Researcher: The target is a DUF5659 domain-containing protein from the Microgenomates group: MTRLNEYRTKDIYLASFISLSGKLLRLERESDFYWFVFENKIMCEEIVSNYWQGESKVEARAFVNAIKGLKTRVFSGDN

The starting antibody Fv, numbered sequentially along each chain, is: VH: EVQLVESGGGVVQPGRSLRLSCAASGFTFSNRSMHWVRQAPGKGPEWVAVISSEGDYKHSADSVKGRFTISRDNSFNTLYLQMNSLGPEDTAVYYCARIPVHIFGGTVSLFFDFWGQGTLVTVSS VL: QSVLTQPPSVSGAPGQRVTISCTGSSSDSGAGVSIHWYQQLPGRAPKLLIFDNDLRVSGVPDRFSGSKSGTSASLAITGLQTEDEAYYYCQSYDNSLQIWVFGGGTKVTVL

A model of the two together, with the target as the first chain:
């Protein structure tokens, strides 16, 4: 179901970082993990590049809350 | 330093095809989406196409859709634009361009931080 | 489709202030649309000047400034100098169409 113009990752910490700037569309369940699927592949690739370069900055509570939010959705099965 | 060098421009007759190349250096090309932007004489720039870092997603302006194909070869750090069915309206300087990885204050920056010098395409009888 | 409208030209004497408007044609007046500005000297590629409405690229003189209110953005040049004679373009990103949109450009003439 992931369209070529969408970005997906199973890394919940990366997904949480993307969610601060990008739009999470849905979770897609696999047998033992979830894909976090985001709108706009080109935009997300730039966010992801920033994440891995090691100079990214975020508001700390916002990032922690994003992680908690995505963990809750995974636990409850809520997309 | 980042360098983007376009080549392959020239004078062609209407209805013909042309392939542009852009050689990239000074950054990890395979990690970056890449763009073509053109500028007709006396006019503002017009975005033409984007290709994702792995080449699995491509998107183009309606004005060139179906006629132009963006592609890349990450082993040679080269971006391409195949232009088919050229008309006079395609006469322009063609630039390859890049978006920065910079995010400030949680806002994604969607501007072109580096441009090549361009290659001129003239479609003329 | 999104359109960015700029005046075709503006002029000013050395030392004066000029402004360049950039207006979106969309009925969406959202404050989340960022406007970027480029300077293009004759025979050169466009060069980024201002990004995200009002942030200057490193090395750009502080006499260049940007602002945005609603669907309208402005580039101001104070203390106008002869080397500022160039074309200036605004640019935005249309999220719904996932395309990059440029204005038609404004020629700044130093009198």
């Amino acid at each position: 179901m992931t369209r070529l113009n969408e970005y997906r990752t199973k890394d919940i910490y990366l997904a949480s970082f993307i969610s601060l700037s990008g739009k999470l569309l849905r979770l897609e369940r696999e047998s033992d993990f979830y894909w976090f699927v985001f709108e706009n592949k080109i935009m997300c690739e730039e966010i992801v590049s920033n994440y891995w370069q090691g100079e990214s900055k975020v508001e700390a509570r916002a990032f922690v809350n994003a992680i908690k939010g995505l963990k809750t959705r995974v636990f409850s099965g809520d997309n | 330093e980042v360098q983007l060098v376009e080549s392959g421009g020239g004078v062609v007759q209407p209805g013909r095809s042309l392939r542009l190349s852009c050689a990239a250096s000074g950054f990890t090309f395979s990690n970056r989406s890449m763009h073509w932007v053109r500028q007709a004489p006396g006019k503002g720039p017009e975005w033409v196409a984007v290709i994702s870092s792995e080449g699995d997603y491509k998107h183009s302006a309606d004005s060139v859709k179906g006629r132009f194909t963006i592609s890349r070869d990450n082993s040679f750090n080269t971006l391409y634009l195949q232009m088919n069915s050229l008309g006079p309206e395609d006469t322009a300087v063609y630039y390859c361009a890049r978006i920065p990885v910079h995010i400030f204050g949680g806002t994604v920056s969607l501007f072109f931080d580096f441009w090549g010098q361009g290659t001129l395409v003239t479609v003329s009888s | 489709q999104s359109v960015l409208t700029q005046p075709p030209s503006v002029s000013g004497a050395p030392g004066q202030r000029v402004t360049i408007s950039c207006t979106g044609s969309s009925s969406d007046s959202g404050a989340g649309v960022s406007i970027h500005w480029y300077q293009q000297l004759p025979g050169r590629a466009p060069k980024l000047l201002i990004f995200d409405n009002d942030l200057r690229v490193s090395g750009v003189p502080d006499r260049f400034s940007g602002s945005k209110s609603g669907t309208s953005a402005s580039l101001a040049i104070t203390g106008l100098q002869t080397e500022d004679e160039a074309y200036y373009y605004c640019q935005s990103y249309d999220n719904s169409l996932q395309i990059w949109v440029f204005g038609g450009g404004t020629k700044v003439t130093v009198l």

Modeller: All structures and binding outcomes here are computed predictions, untested by experiment.

Researcher: For the first trial, true or false: tryptophan in place of heavy-chain Ile51 would boost affinity for the target.

Modeller: False; predicted affinity falls sharply. This CDR-H2 isoleucine only grazes the target's Ile42, and with tryptophan the antibody cannot be placed reliably on the target. The bulky ring may disturb the loop's own packing. The starting design remains the parent sequence.

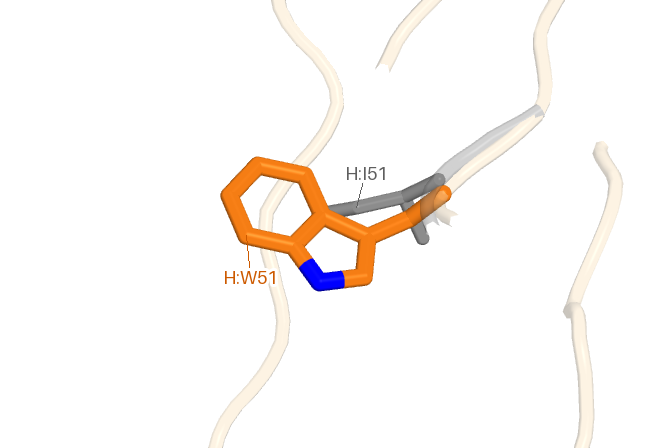
Tryptophan in place of heavy-chain Ile51, overlaid on the parent's pose, with the old side chain gray, the new one orange and no target residue (blue in other close-ups) near enough to draw. Throughout, dashed lines are the polar contacts of just the one model drawn; the text counts only contacts that most of the models share.

Researcher: Would swapping the parent sequence for the variant with glycine in place of heavy-chain Ser52 improve our hit?

Modeller: No, it is predicted to be a large setback. Ser52, in CDR-H2, rests against the target's Lys41, whereas the glycine variant has no dependable binding arrangement. Glycine removes the side chain and frees the backbone, and either could unsettle the loop.

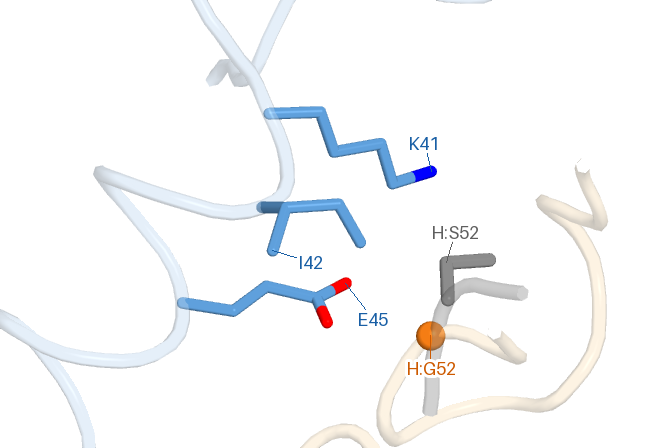
Glycine in place of heavy-chain Ser52, with target Lys41, Ile42 and Glu45.

Researcher: Should arginine in place of light-chain Asn95 go into the affinity-maturation round?

Modeller: Yes; it seems to boost modelled binding greatly. The CDR-L3 asparagine hydrogen-bonds to the target's Glu39. Arginine trades that for a hydrogen bond to the backbone of target Ser21 and lies against target Met43. Its length probably lets the polar tip reach that backbone while the stem covers a hydrophobic side chain. This mutation joins the parent sequence.

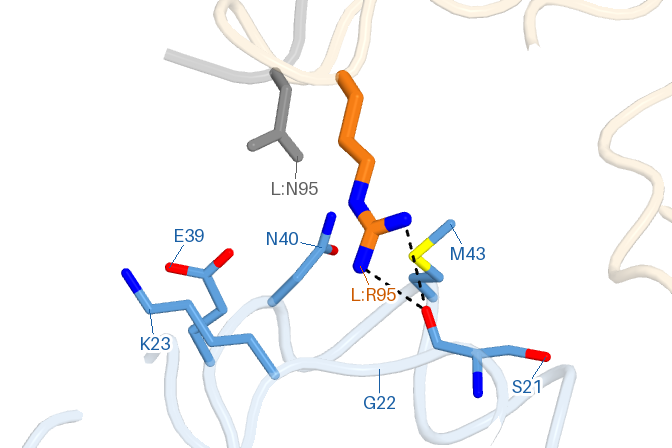
Arginine in place of light-chain Asn95, with target Ser21, Glu39, Met43 and their neighbours.

Researcher: With that arginine present, is glycine in place of heavy-chain Ser52 bad news for binding?

Modeller: Yes, the prediction is very bad news. Serine's contact with target Lys41 goes, and glycine only brushes target Ile42 and Glu45. Heavy-chain Tyr57 also loses Lys41, while heavy-chain Asp56 leaves Glu45 and meets target Leu4. That suggests serine helps keep its CDR-H2 neighbours in position.

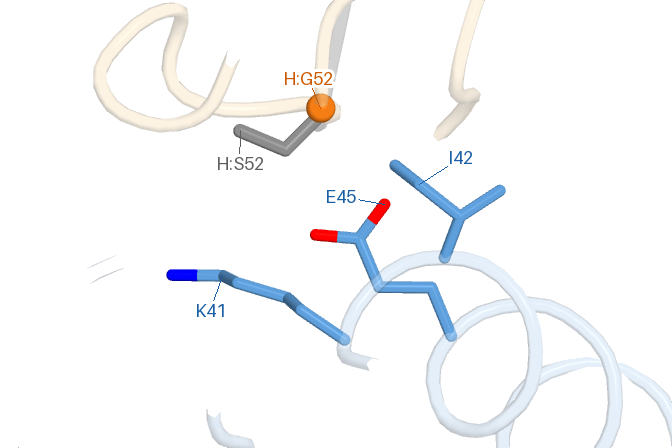
Glycine in place of heavy-chain Ser52, beside target Lys41, Ile42 and Glu45.

Researcher: True or false: tryptophan in place of heavy-chain Ile51 would raise the affinity of this newer parent sequence.

Modeller: False; computed affinity again drops steeply. Isoleucine's marginal contact with target Ile42 gives way to a complex too uncertain to interpret. The light-chain arginine does not rescue this mutation.

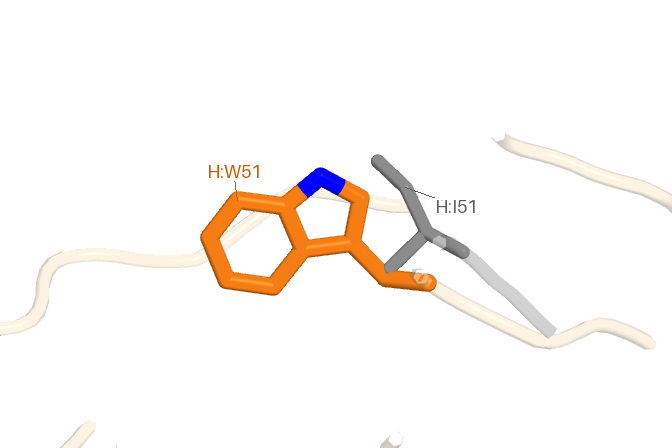
Tryptophan in place of heavy-chain Ile51, with no target residue close enough to show.

Researcher: Would our hit improve with asparagine in place of heavy-chain Tyr57?

Modeller: No, a major setback is predicted. This CDR-H2 tyrosine spreads across the target's Leu4, Asn5, Lys41 and Ile42, bridging a loop and a helix. With asparagine, no convincing complex emerges. A short polar amide probably cannot replace the broad face of an aromatic ring.

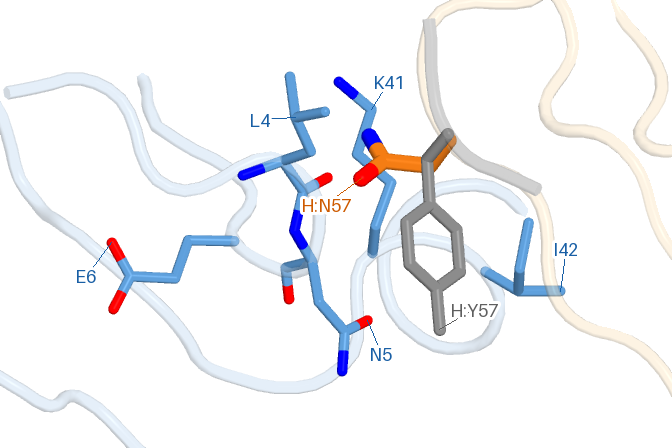
Asparagine in place of heavy-chain Tyr57, overlaid on the parent's pose, with target Leu4, Asn5, Glu6, Lys41 and Ile42.

Researcher: Does methionine in place of heavy-chain Val50 belong in the maturation round?

Modeller: No; it is expected to undermine binding severely. Val50, in CDR-H2, sits against target Ile42, and the methionine variant has no well-defined placement. Both side chains are hydrophobic, so the likely issue is shape, with room for compact valine but not for a longer chain.

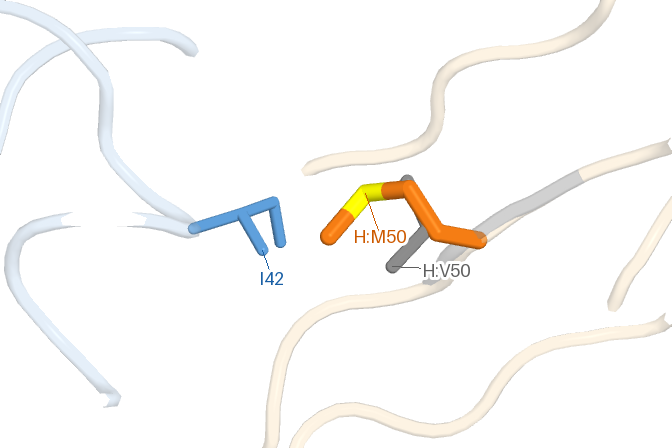
Methionine in place of heavy-chain Val50, overlaid on the parent's pose, with target Ile42.

Researcher: Is arginine in place of heavy-chain Asp56 bad news for the antibody?

Modeller: Yes, predicted binding is far weaker. Asp56, in CDR-H2, forms a salt bridge with target Lys41 but also lies near the like-charged target Glu45. Arginine might seem to suit that glutamate, yet the variant finds no reliable fit. Putting a longer, positive side chain beside the lysine plausibly costs more than it gains.

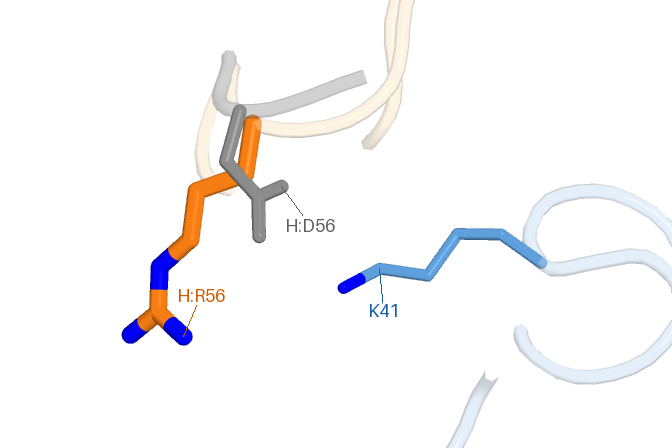
Arginine in place of heavy-chain Asp56, overlaid on the parent's pose, with target Lys41.

Researcher: True or false: alanine in place of heavy-chain Asp113 would boost affinity.

Modeller: True, predicted affinity goes up. Neither residue at this CDR-H3 position makes a lasting contact with the target, so the contacts do not explain the gain. Removing a charge at the loop's base might alter how it sits. The parent sequence now carries this alanine along with light-chain Arg95.

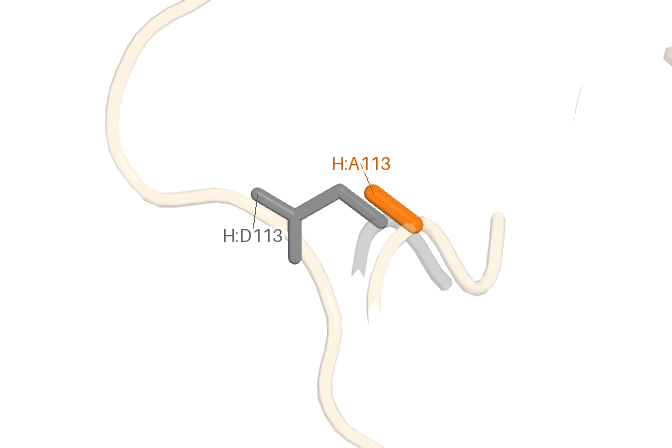
Alanine in place of heavy-chain Asp113, with no target residue near enough to draw.

Researcher: Would trading the parent sequence for the variant with leucine in place of heavy-chain Val101 be an improvement?

Modeller: No, it is modelled as a setback. Either residue at this CDR-H3 position touches target Ser49 and Gln53. The losses are elsewhere: heavy-chain Leu110 parts from target Glu46, and light-chain Trp100 from target Ile42. The longer leucine may nudge the interface out of alignment.

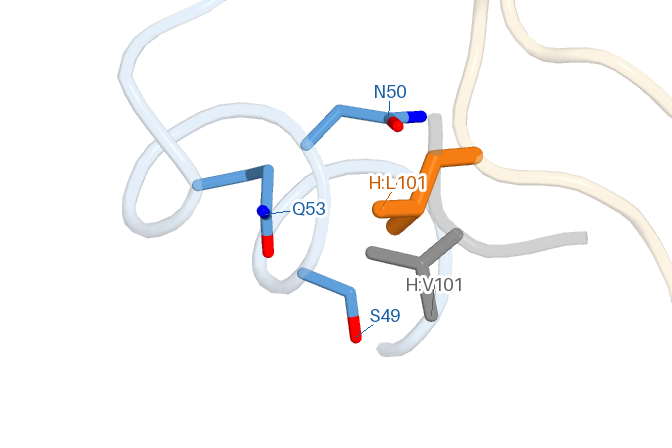
Leucine in place of heavy-chain Val101, with target Ser49, Asn50 and Gln53.

Researcher: Now that heavy-chain Ala113 is present, should tryptophan in place of heavy-chain Ile51 go into the round?

Modeller: No; it still seems to undermine predicted binding badly. Isoleucine hardly reaches target Ile42, yet tryptophan again leaves the antibody's placement unresolved. The same result on different parent sequences points to a structural role for this position.

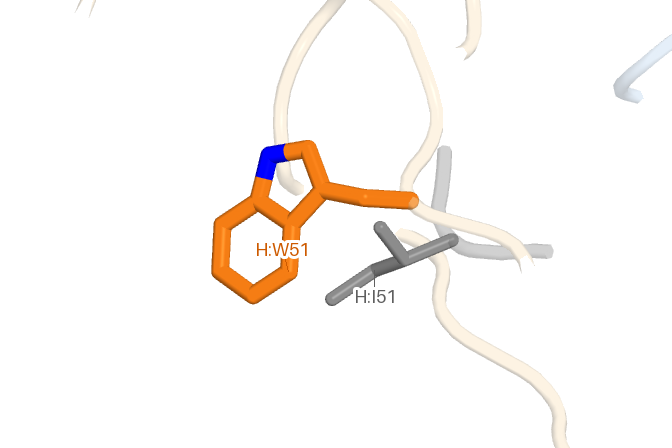
Tryptophan in place of heavy-chain Ile51, with no target residue within drawing range.

Researcher: Is asparagine in place of light-chain Tyr93 bad news for binding?

Modeller: Yes, very bad news in the prediction. The CDR-L3 tyrosine hydrogen-bonds to target Asn40, while asparagine keeps no consistent hold on the target. Heavy-chain Val101 and Leu110 also lose target Ser49 and Glu46, respectively. Asparagine can form hydrogen bonds, but is presumably too short to make this one.

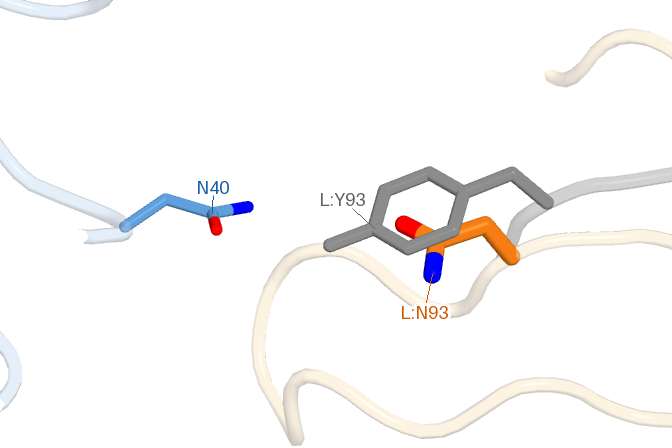
Asparagine in place of light-chain Tyr93, with target Asn40.

Researcher: True or false: tryptophan in place of heavy-chain Leu110 would increase affinity.

Modeller: False; modelled affinity goes far down. This CDR-H3 leucine leans on target Glu46, whereas tryptophan lies against target Ile42 and Met43. Heavy-chain Ser33 gains a backbone hydrogen bond to Glu46, but light-chain Trp100 loses Ile42 and heavy-chain Val101 loses target Ser49. The new ring appears to make its contacts by displacing existing ones.

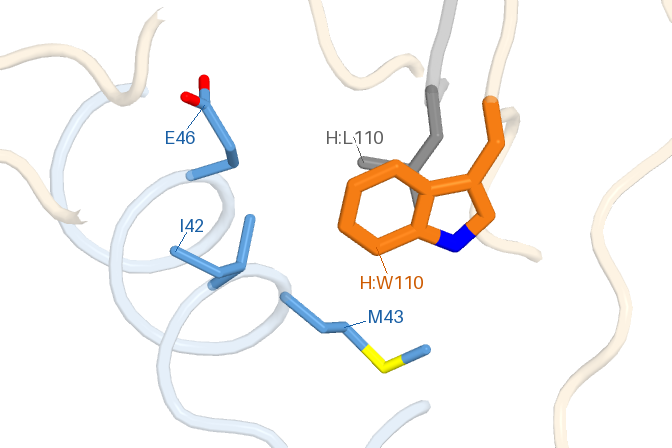
Tryptophan in place of heavy-chain Leu110, with target Ile42, Met43 and Glu46.

Researcher: Would switching to glycine in place of heavy-chain Ser53 improve our hit?

Modeller: No, the computed setback is large. Ser53, in CDR-H2, hydrogen-bonds to target Glu45 through both backbone and side chain, and glycine keeps only the backbone bond. Heavy-chain Val101 also slips off target Ser49, and heavy-chain Leu110 off target Glu46. The hydroxyl probably helps anchor the loop on the Glu45 carboxylate.

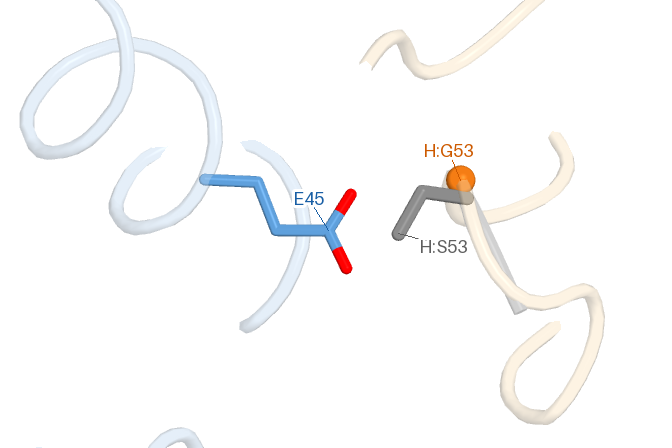
Glycine in place of heavy-chain Ser53, with target Glu45.

Researcher: Should asparagine in place of heavy-chain Leu110 go into affinity maturation?

Modeller: No; it is predicted to weaken binding greatly. Leucine lies along target Glu46, but the asparagine complex is too uncertain for its contacts to be read. Together with the tryptophan trial, this suggests the position needs a hydrophobic side chain of moderate size.

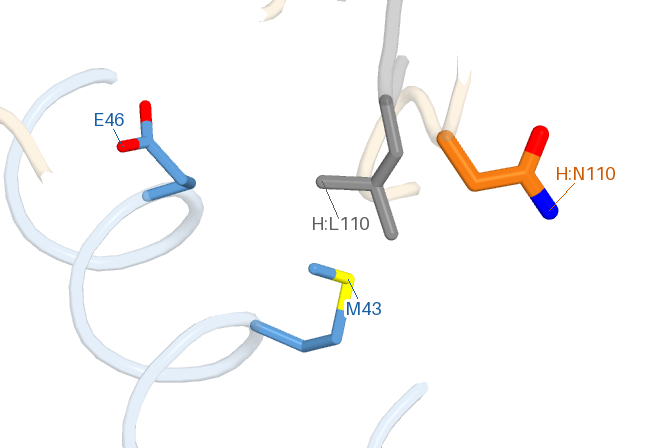
Asparagine in place of heavy-chain Leu110, with target Met43 and Glu46.

Researcher: Does lysine in place of light-chain Gln98 spell bad news for binding?

Modeller: Yes, expected binding is much worse. The CDR-L3 glutamine hydrogen-bonds to target Asn5 and rests on target Asn40. Lysine touches both and adds a salt bridge to target Glu39, but loses the hydrogen bond, while heavy-chain Tyr57 gains one to Asn5. These contacts do not readily explain so large a loss. Perhaps a neutral amide suits the space between the asparagines better than a charge.

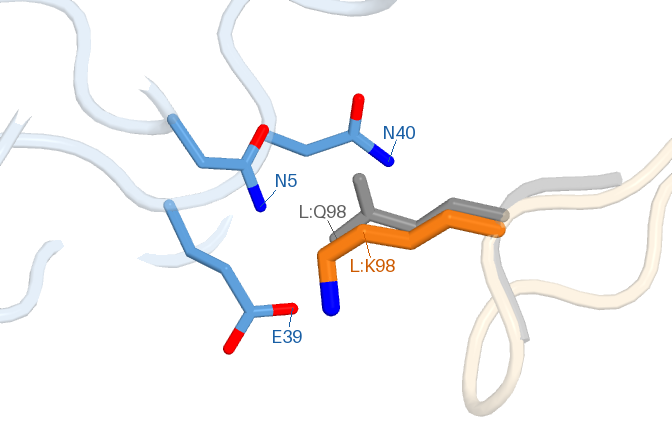
Lysine in place of light-chain Gln98, with target Asn5, Glu39 and Asn40.

Researcher: True or false: glutamine in place of heavy-chain Pro100 would boost affinity.

Modeller: True, computed affinity rises. Both residues at this CDR-H3 position only skim target Glu46. Next door, heavy-chain Val101 gains contact with Glu46 and loses target Ser49, while heavy-chain Val108 loses target Ile47. Releasing proline's backbone constraint may let the loop settle better, though the contacts alone do not establish why. The mutation is kept.

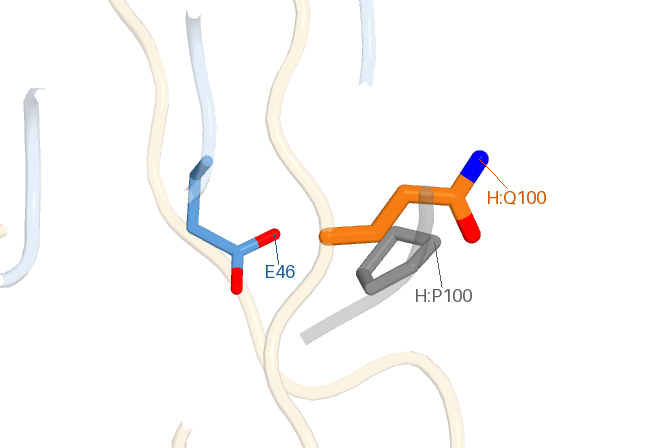
Glutamine in place of heavy-chain Pro100, with target Glu46.

Researcher: Which design comes out best overall?

Modeller: The one with arginine in place of light-chain Asn95, alanine in place of heavy-chain Asp113 and glutamine in place of heavy-chain Pro100. It is predicted to bind far better than the starting design, and its interface is modelled with confidence.

Its sequence is: VH: EVQLVESGGGVVQPGRSLRLSCAASGFTFSNRSMHWVRQAPGKGPEWVAVISSEGDYKHSADSVKGRFTISRDNSFNTLYLQMNSLGPEDTAVYYCARIQVHIFGGTVSLFFAFWGQGTLVTVSS VL: QSVLTQPPSVSGAPGQRVTISCTGSSSDSGAGVSIHWYQQLPGRAPKLLIFDNDLRVSGVPDRFSGSKSGTSASLAITGLQTEDEAYYYCQSYDRSLQIWVFGGGTKVTVL

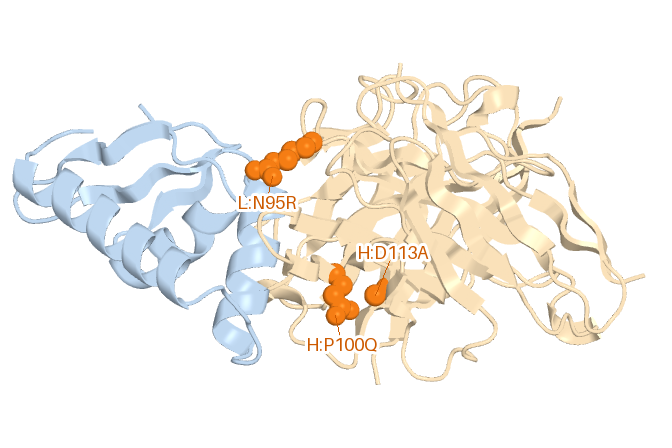
The whole final complex, with the target pale blue, the antibody pale orange and the side chains that differ from the start as orange spheres.

Researcher: What does this target want from a binder?

Modeller: The predictions favor a close fit along the target's helix from Lys41 to Asn50. In the heavy chain, that means compact Val50 against target Ile42, small Ser52 and acidic Asp56 at target Lys41, the Ser53 hydroxyl on target Glu45, aromatic Tyr57 bridging to the target's N-terminal loop, and mid-sized hydrophobic Leu110 against target Met43 and Glu46. Heavy-chain Arg32 and Ser33 give Glu46 polar partners, while heavy-chain Ile99, Ile103 and Val108 and light-chain Trp100 add hydrophobic packing, though no trial varies these.

In the light chain, the predictions favor side chains that can reach out and hydrogen-bond: Tyr93 to target Asn40, neutral Gln98 to target Asn5, and Arg95 to the backbone of target Ser21. They also favor heavy-chain Gln100 and Ala113, so CDR-H3 positions with little or no target contact can matter.

They argue against extra bulk at heavy-chain positions 50, 51, 101 and 110, glycine at heavy-chain 52 or 53, and positive charge at heavy-chain 56 or light-chain 98. Short, polar asparagine is likewise disfavored in place of heavy-chain Tyr57, heavy-chain Leu110 or light-chain Tyr93.